Designing a minibinder against a subunit of DNA polymerase V

The target is the self-cleaving subunit of DNA polymerase V, a bacterial enzyme that copies past damaged DNA at the cost of errors.

Target sequence: MYSESIQDIYQPHHKNALSSENQHPVSSGFPSPADNYTEQTLDLNQQLIRHPSSSFLMRVQGDSMDNAGIHDGDLLVVDRAIQPEPGKVVIAAINGDLTVKRLTLYQGQFWLTPENPRYRPVPLNEFNDSFVWGVVVHVIHSL

The binder is a 63-residue protein with two helices.

Starting design: MPFTKKELIRQLEIIEERMEKNREEYEREKKKGGESAEWAEFIVRNNQKMYEWLLKELEKLKQ

Backbone model:
């Protein structure tokens, strides 16, 4: 059994991310008190989620990525529309369980590599039951 | 991992579209050989495993 996994999985709200952008007032060149107040809002879904229909929020359980700054209890933004590449932090399936690892390429072999020396890399080949499920694009760490 | 049936069906639709494009790319790249062929093969293999995993998860929800 792997010592860490994904604890919770959430979908972001899909259709609320853009509605507030359409509320900008029209300026006619005469400043008013309303013109000094920006109507900009910051929607975190809009800022963090590039592909809403392929994105998920996932809670980390465990410490296998501590040296990458990803800690137990962190929230990850995962995008399944992004093609995985070496160097990216990914959500991987290992024997059917989802976990977080770094995708690495070493001597022509792709690996799921932890960022913690207590844990061992898992190869990505046709002989084992492991694959990249999605690419991690953000980590949200609570203080 | 608990996915809803709706989520799994949506993900299957996404992966099916991607798999077709990636297989076409692999057929072009494998004629070249080398690193580009290895990368394209990895992507095709990974997508197939993901597709099979999604199908298995969907079957679990029909139990």
């Amino acid at each position: 059994m792997y010592s860490e996994s994904i604890q919770d999985i959430y979908q972001p709200h899909h259709k609320n991310a853009l509605s507030s952008e359409n509320q900008h007032p029209v300026s006619s060149g005469f400043p008013s008190p309303a013109d000094n107040y920006t109507e900009q809002t910051l929607d975190l879904n809009q800022q963090l989620i590039r592909h809403p229909s392929s994105s998920f929020l996932m809670r980390v359980q465990g410490d296998s990525m501590d040296n990458a700054g990803i800690h137990d209890g962190d929230l990850l933004v995962v995008d399944r529309a992004i093609q995985p590449e070496p160097g990216k932090v990914v959500i991987a399936a290992i024997n059917g369980d989802l976990t977080v690892k770094r995708l690495t390429l070493y001597q022509g072999q792709f690996w799921l590599t932890p960022e913690n020396p207590r844990y061992r890399p898992v190869p990505l080949n046709e002989f084992n039951d492991s694959f990249v499920w999605g690419v991690v694009v953000h980590v949200i760490h609570s203080l | 991992m608990p996915f809803t049936k709706k989520e799994l069906i949506r993900q299957l639709e996404i992966i099916e579209e991607r798999m077709e494009k990636n297989r076409e790319e692999y057929e072009r790249e494998k004629k070249k050989g080398g690193e580009s062929a290895e990368w394209a093969e990895f992507i095709v293999r990974n997508n197939q495993k993901m597709y099979e995993w999604l199908l298995k998860e969907l079957e679990k929800l029909k139990q």

The site is a group of target strands carrying Phe56, Phe110, Phe131 and Trp133, bordered by loops that include Arg80 to Pro86 and Leu124 to Asn128. The structures and binding effects described here are computational predictions, not laboratory measurements. Every swap is in the binder, and each candidate is built from and compared with the best design so far, initially the starting design.

Lys49→Ala, in the second helix, is a predicted loss for binding. The lysine hydrogen-bonds to the backbone of target Asn125, Asn128 and Ser130 and lies against Phe131. Alanine has neither the reach nor the amino group for this. The candidate cannot be placed confidently on the target, suggesting that the lysine is an anchor.

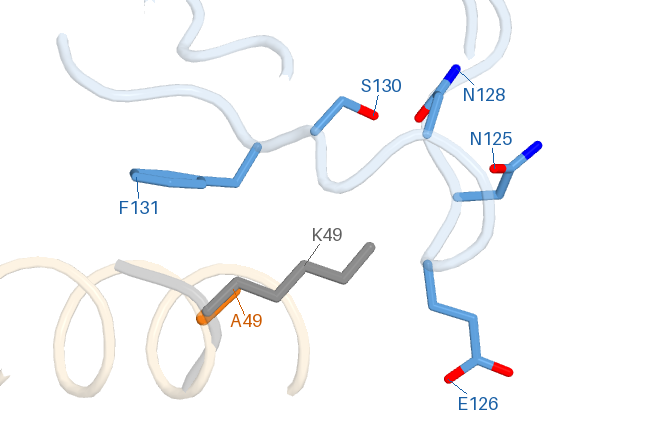
Lys49→Ala near target Asn125, Asn128, Ser130 and Phe131, with the old side chain gray, the new one orange and target residues blue. In every panel, a dashed line is a polar contact in that particular model; a bond that most other predictions lack is treated as absent in the text.

Gln11→Tyr/Trp53→Phe gives the best design so far a large predicted advantage over the candidate. Binder Gln11, in the first helix, touches target Phe56 and hydrogen-bonds to Arg80, while Trp53, in the second, rests on target Phe131 and Trp133. No reliable binding arrangement emerges, so neither the new contacts nor each swap's share can be read.

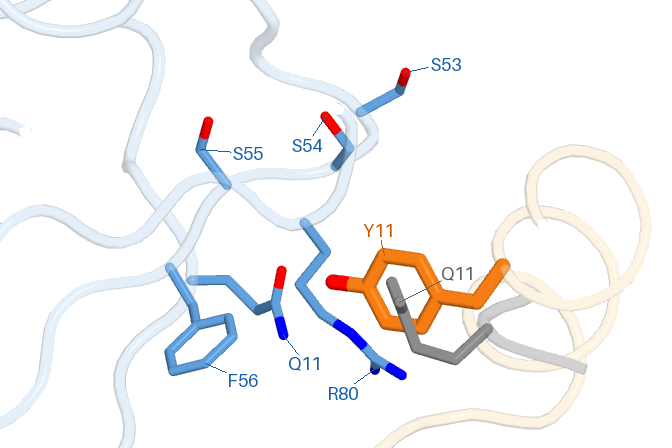
Gln11→Tyr near target Gln11, Ser53, Phe56 and Arg80.

With Phe42→Leu in place, predicted binding falls. The ring, on the second helix, covers target Leu103, Phe110 and Leu124; leucine reaches only the last two. The smaller side chain probably fills this hydrophobic patch less well.

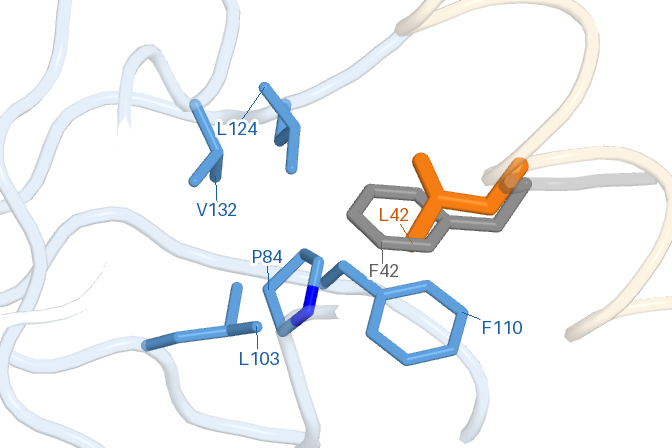
Phe42→Leu near target Leu103, Phe110 and Leu124.

The Ile43→Leu candidate is predicted to perform on par with the best design so far. Both isomers lie against target Gln83 and Pro84, so the change in branching seems to matter little here. Isoleucine stays.

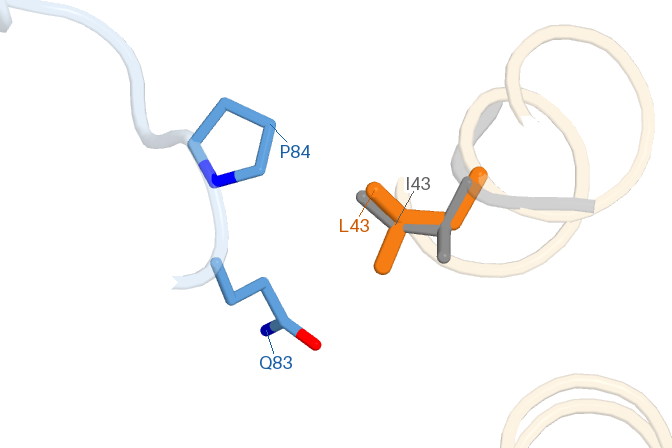
Ile43→Leu beside target Gln83 and Pro84.

Glu7→Asn, in the first helix, yields a binder expected to grip the target about as firmly. Glutamate touches the target's Gln11; asparagine also hydrogen-bonds to it and reaches Phe56. Elsewhere, binder Arg10 loses its bond to target Ser53 and binder Phe42 slips off target Leu103, perhaps offsetting the additions. The swap is not kept.

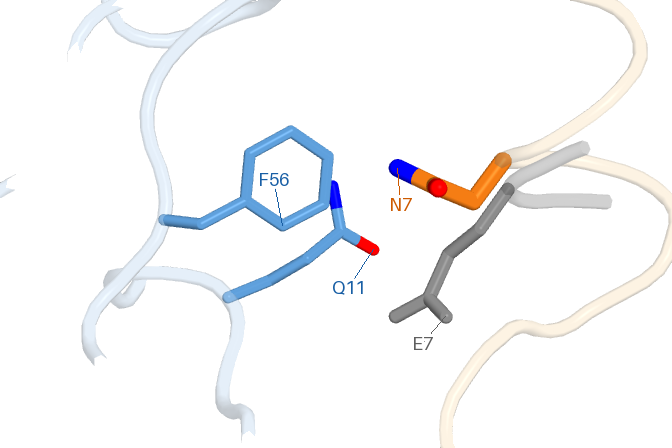
Glu7→Asn beside target Gln11 and Phe56.

With Arg10→Asp/Arg45→Lys, binding is expected to stay level. Position 10, in the first helix, gives up its hydrogen bond to target Ser53. Position 45, in the second, trades packing against target Asn125 and Glu126 for a salt bridge to Glu126. The effects may cancel or both be small, and neither swap is kept.

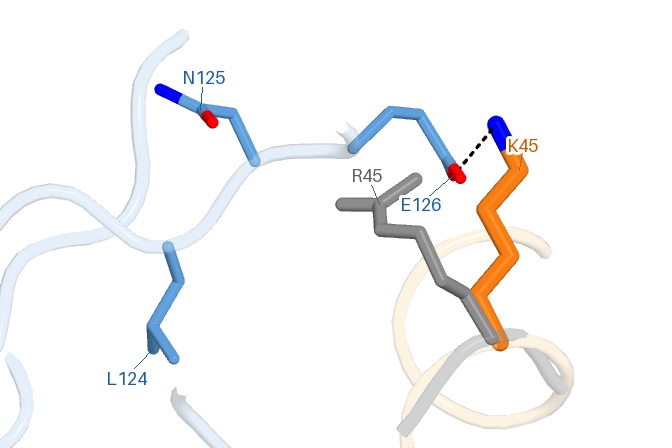
Arg45→Lys near target Leu124, Asn125 and Glu126.

Arg10→Lys is neutral for predicted binding. Lysine preserves the positive charge and still touches target Ser53, but without arginine's hydrogen bond.

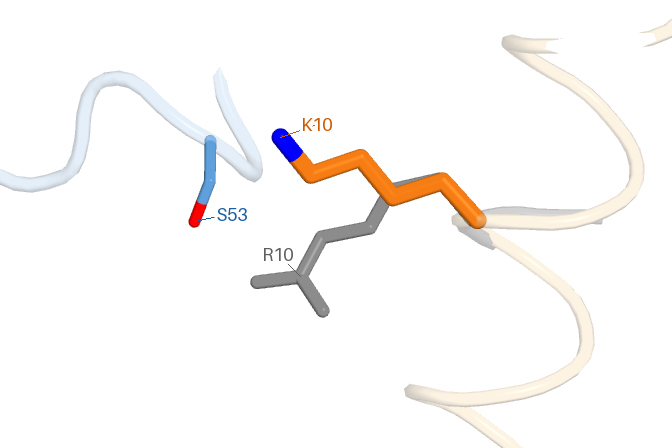
Arg10→Lys beside target Ser53.

Arg10→Ser against the best design so far is a computed tie. Serine only grazes target Ser53. In all three candidates altered here, binder Gln11 picks up a hydrogen bond to that residue's backbone, so the arginine's bond may be minor or easily replaced. Arg10 remains.

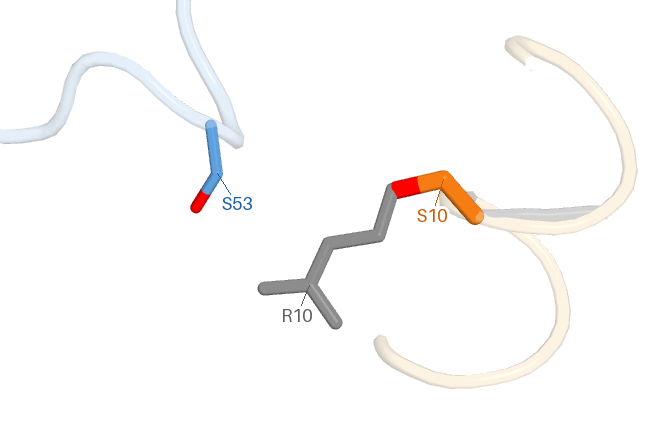
Arg10→Ser beside target Ser53.

With Ile15→Thr in the first helix, predicted binding rises. Isoleucine has no lasting contact with the target, whereas threonine hydrogen-bonds to target Arg80. Its hydroxyl offers the arginine an acceptor, which plausibly outweighs the closer approach of the binder's like-charged Arg18. This becomes the best design so far.

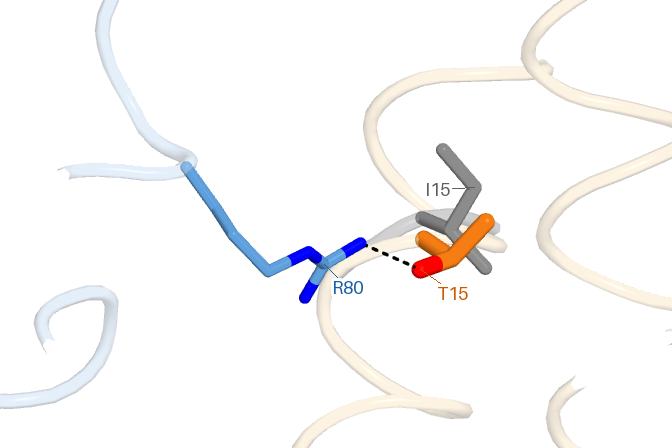
Ile15→Thr beside target Arg80.

The Phe3→Tyr/Arg18→Phe candidate performs worse in prediction. In the binder's N-terminal loop, Phe3 packs against target Ile9, Phe56 and Trp133, and tyrosine loses Ile9. On the first helix, phenylalanine touches target Arg80 and Ala81 but cannot make Arg18's hydrogen bonds to target Ser54 and the Arg80 backbone. Binder Trp53 also loses contact with target Gly96 and Leu98. Either swap could be responsible.

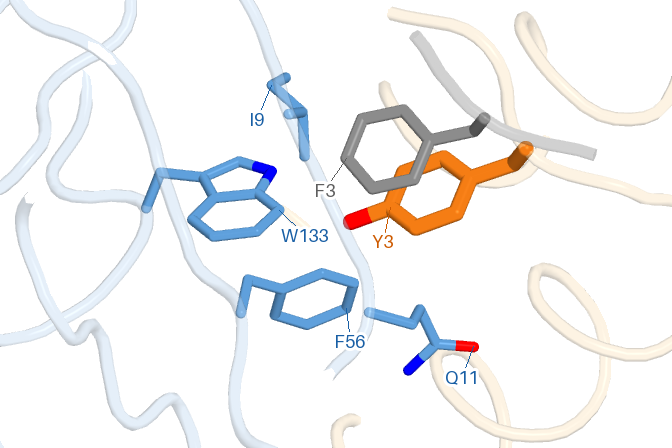
Phe3→Tyr near target Ile9, Phe56 and Trp133.

Arg18→Ile/Asn46→Asp yields a binder predicted to hold on less firmly. Isoleucine drops the arginine's hydrogen bonds and only brushes target Arg80 and Ala81. Aspartate, in the second helix, keeps asparagine's packing on target Phe131 and Val132 and its bond to the Val132 backbone. The visible losses point to position 18, but placing a charge against these hydrophobic residues could also be costly.

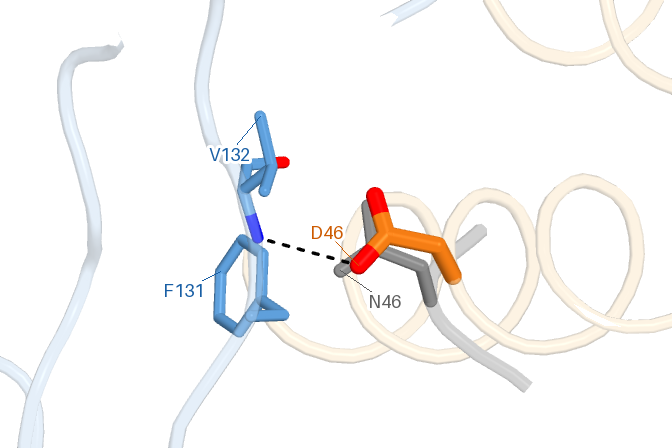
Asn46→Asp beside target Phe131 and Val132.

With Phe3→Pro, binding is expected to decrease sharply. Proline keeps none of the ring's contacts with target Ile9, Phe56 and Trp133, and binder Pro2 and Glu7 lose contacts too. The aromatic ring probably pins this end of the binder to the hydrophobic cluster, though proline may also distort the loop.

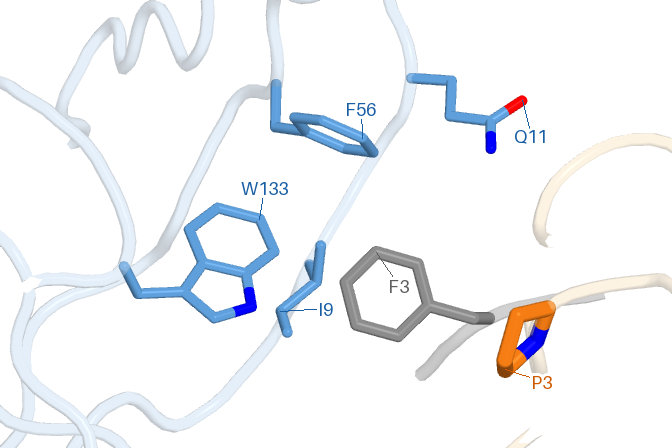
Phe3→Pro near target Ile9, Phe56 and Trp133.

Ile14→Gln, in the first helix, is a large predicted gain. Isoleucine merely skims target Ser53, Ser54 and Arg80, while glutamine hydrogen-bonds to Arg80. Binder Gln11 shifts from target Phe56 to a hydrogen bond with Trp133, and binder Phe3 reaches target Leu98. As at position 15, a polar side chain appears to suit the arginine better than a hydrocarbon. This is now the best design so far.

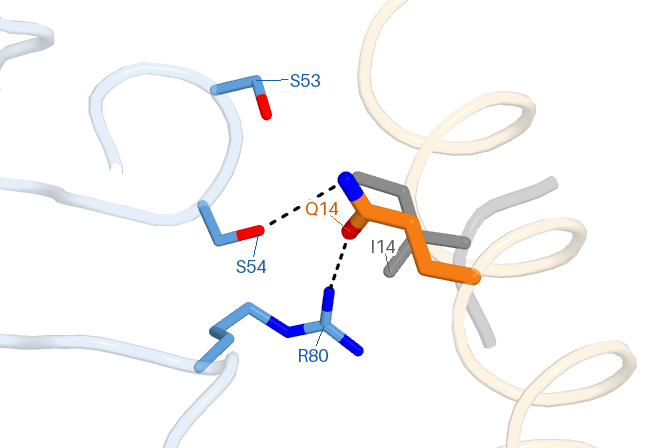
Ile14→Gln near target Ser53, Ser54 and Arg80.

Gln11→Tyr, on its own, ties with the best design so far in predicted binding. Tyrosine still packs against target Arg80 and Trp133. It gives up the hydrogen bond to Trp133, but bonds to the target's Gln11 and, through a backbone interaction, to Arg80. This casts suspicion on Trp53→Phe in the earlier pair, although positions 14 and 15 have since changed. Glutamine stays.

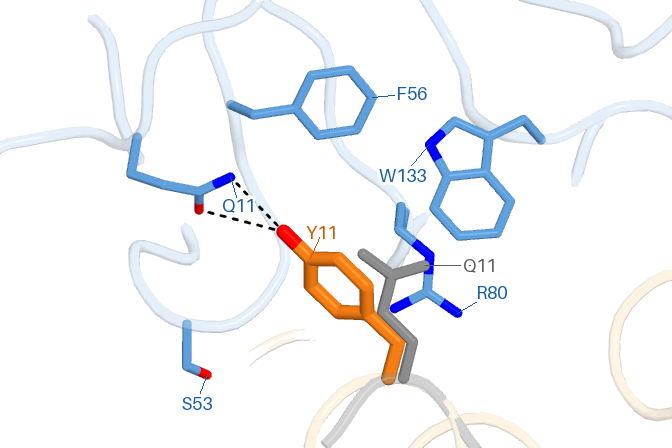
Gln11→Tyr near target Gln11, Arg80 and Trp133.

With Phe3→Ile/Gln11→Trp, computed binding falls. Isoleucine loses all of Phe3's packing against target Ile9, Phe56, Leu98 and Trp133. Tryptophan touches target Phe56, Arg80 and Trp133 but lacks glutamine's hydrogen bond. The vacated cluster is a likely cause, consistent with the proline result, though the two swaps are not separated.

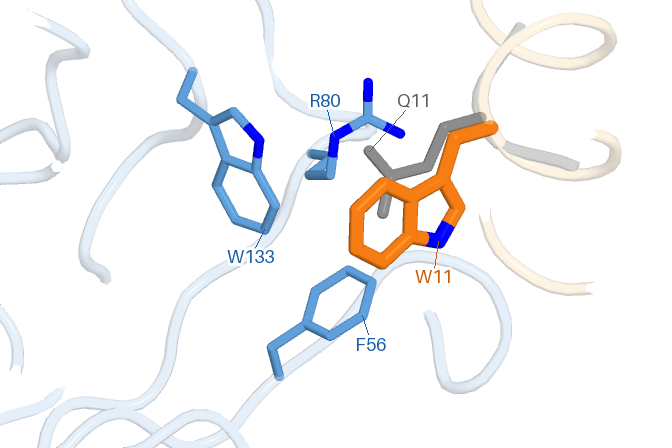
Gln11→Trp near target Phe56, Arg80 and Trp133.

The Arg45→Met/Lys62→Leu candidate is predicted to outperform the best design so far. Methionine lies against target Asn125 and Glu126 just as arginine does, and position 62, at the end of the second helix, has no steady target contact with either side chain. The contacts do not explain the gain or assign it to one swap. Both are carried forward.

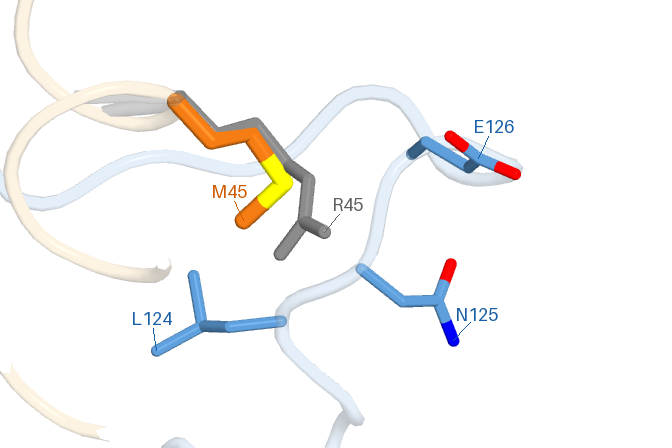
Arg45→Met near target Leu124, Asn125 and Glu126.

Asn22→Val/Leu54→Tyr yields a binder modelled to grip far less firmly. In the first helix, valine loses asparagine's faint contact with target Gln83. In the second, leucine scarcely reaches target Arg80, while tyrosine hydrogen-bonds to it and to Trp133. However, binder Gln11 loses its hold on target Trp133, and binder Tyr26 its bond to target Gln83. The new bonds may come at the expense of better ones, but either swap could cause the drop.

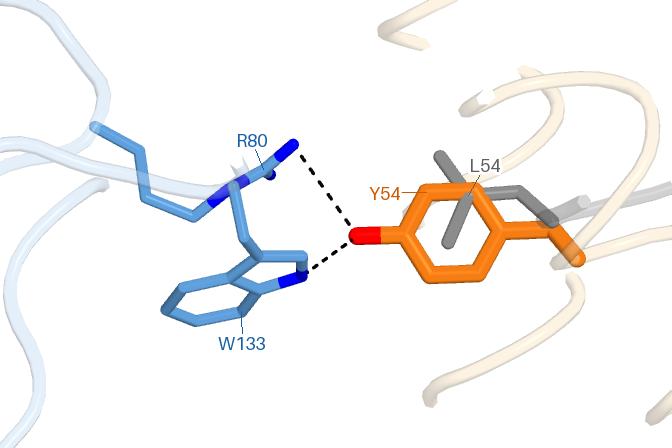
Leu54→Tyr beside target Arg80 and Trp133.

When Ile43→Leu is tried on the updated design, binding is expected to decrease. Isoleucine here rests on target Pro84, whereas leucine touches Gln83 instead. Binder Tyr26 loses its hydrogen bond and packing with target Gln83, and binder Gln14 its bond to the target's Ser53 backbone. Leucine may displace Tyr26, a contact absent from the starting design, which would explain why the same swap was neutral there.

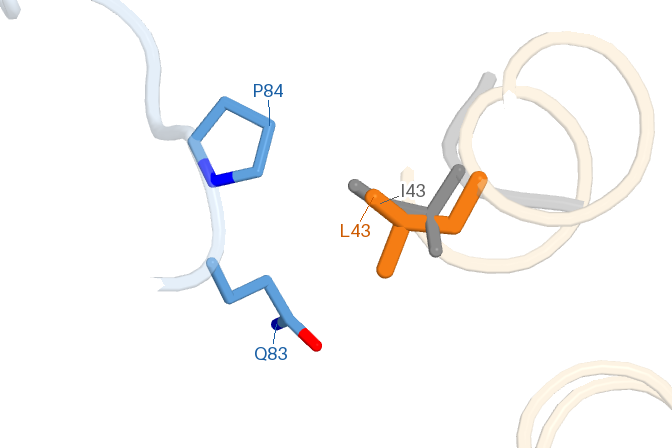
Ile43→Leu in the updated design, beside target Gln83 and Pro84.

The best design overall carries Ile14→Gln/Ile15→Thr/Arg45→Met/Lys62→Leu. It is predicted to bind far better than the starting design, with a confidently modelled interface.

Final design: MPFTKKELIRQLEQTEERMEKNREEYEREKKKGGESAEWAEFIVMNNQKMYEWLLKELEKLLQ

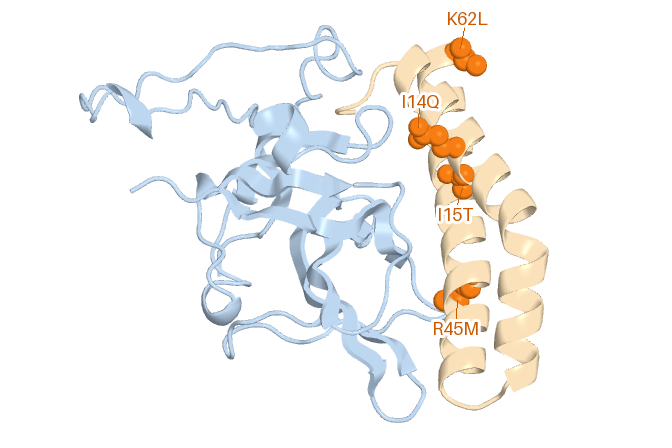
The final complex, with the target pale blue, the binder pale orange and side chains that differ from the start shown as orange spheres.

For this target, the predictions favor aromatic packing on the hydrophobic patches and neutral hydrogen-bonding groups around target Arg80. Binder position 3 suits phenylalanine against target Ile9, Phe56, Leu98 and Trp133, and position 42 suits phenylalanine over target Leu103, Phe110 and Leu124. Binder Gln14 and Thr15 give the arginine polar partners, while binder Lys49 supplies a long donor to the target backbone at Asn125, Asn128 and Ser130. Binder Arg18, Asn46 and Trp53 look worth retaining, and Met45 and Leu62 worth including, although all were changed only in pairs. Positions 7 and 10 appear tolerant, and position 11 accepts glutamine or tyrosine once Gln14 and Thr15 are present.

The predictions argue against shrinking the anchors at 3, 42 and 49, returning to isoleucine at 14 or 15, combining Val22 with Tyr54, and using leucine at 43 once binder Tyr26 engages target Gln83.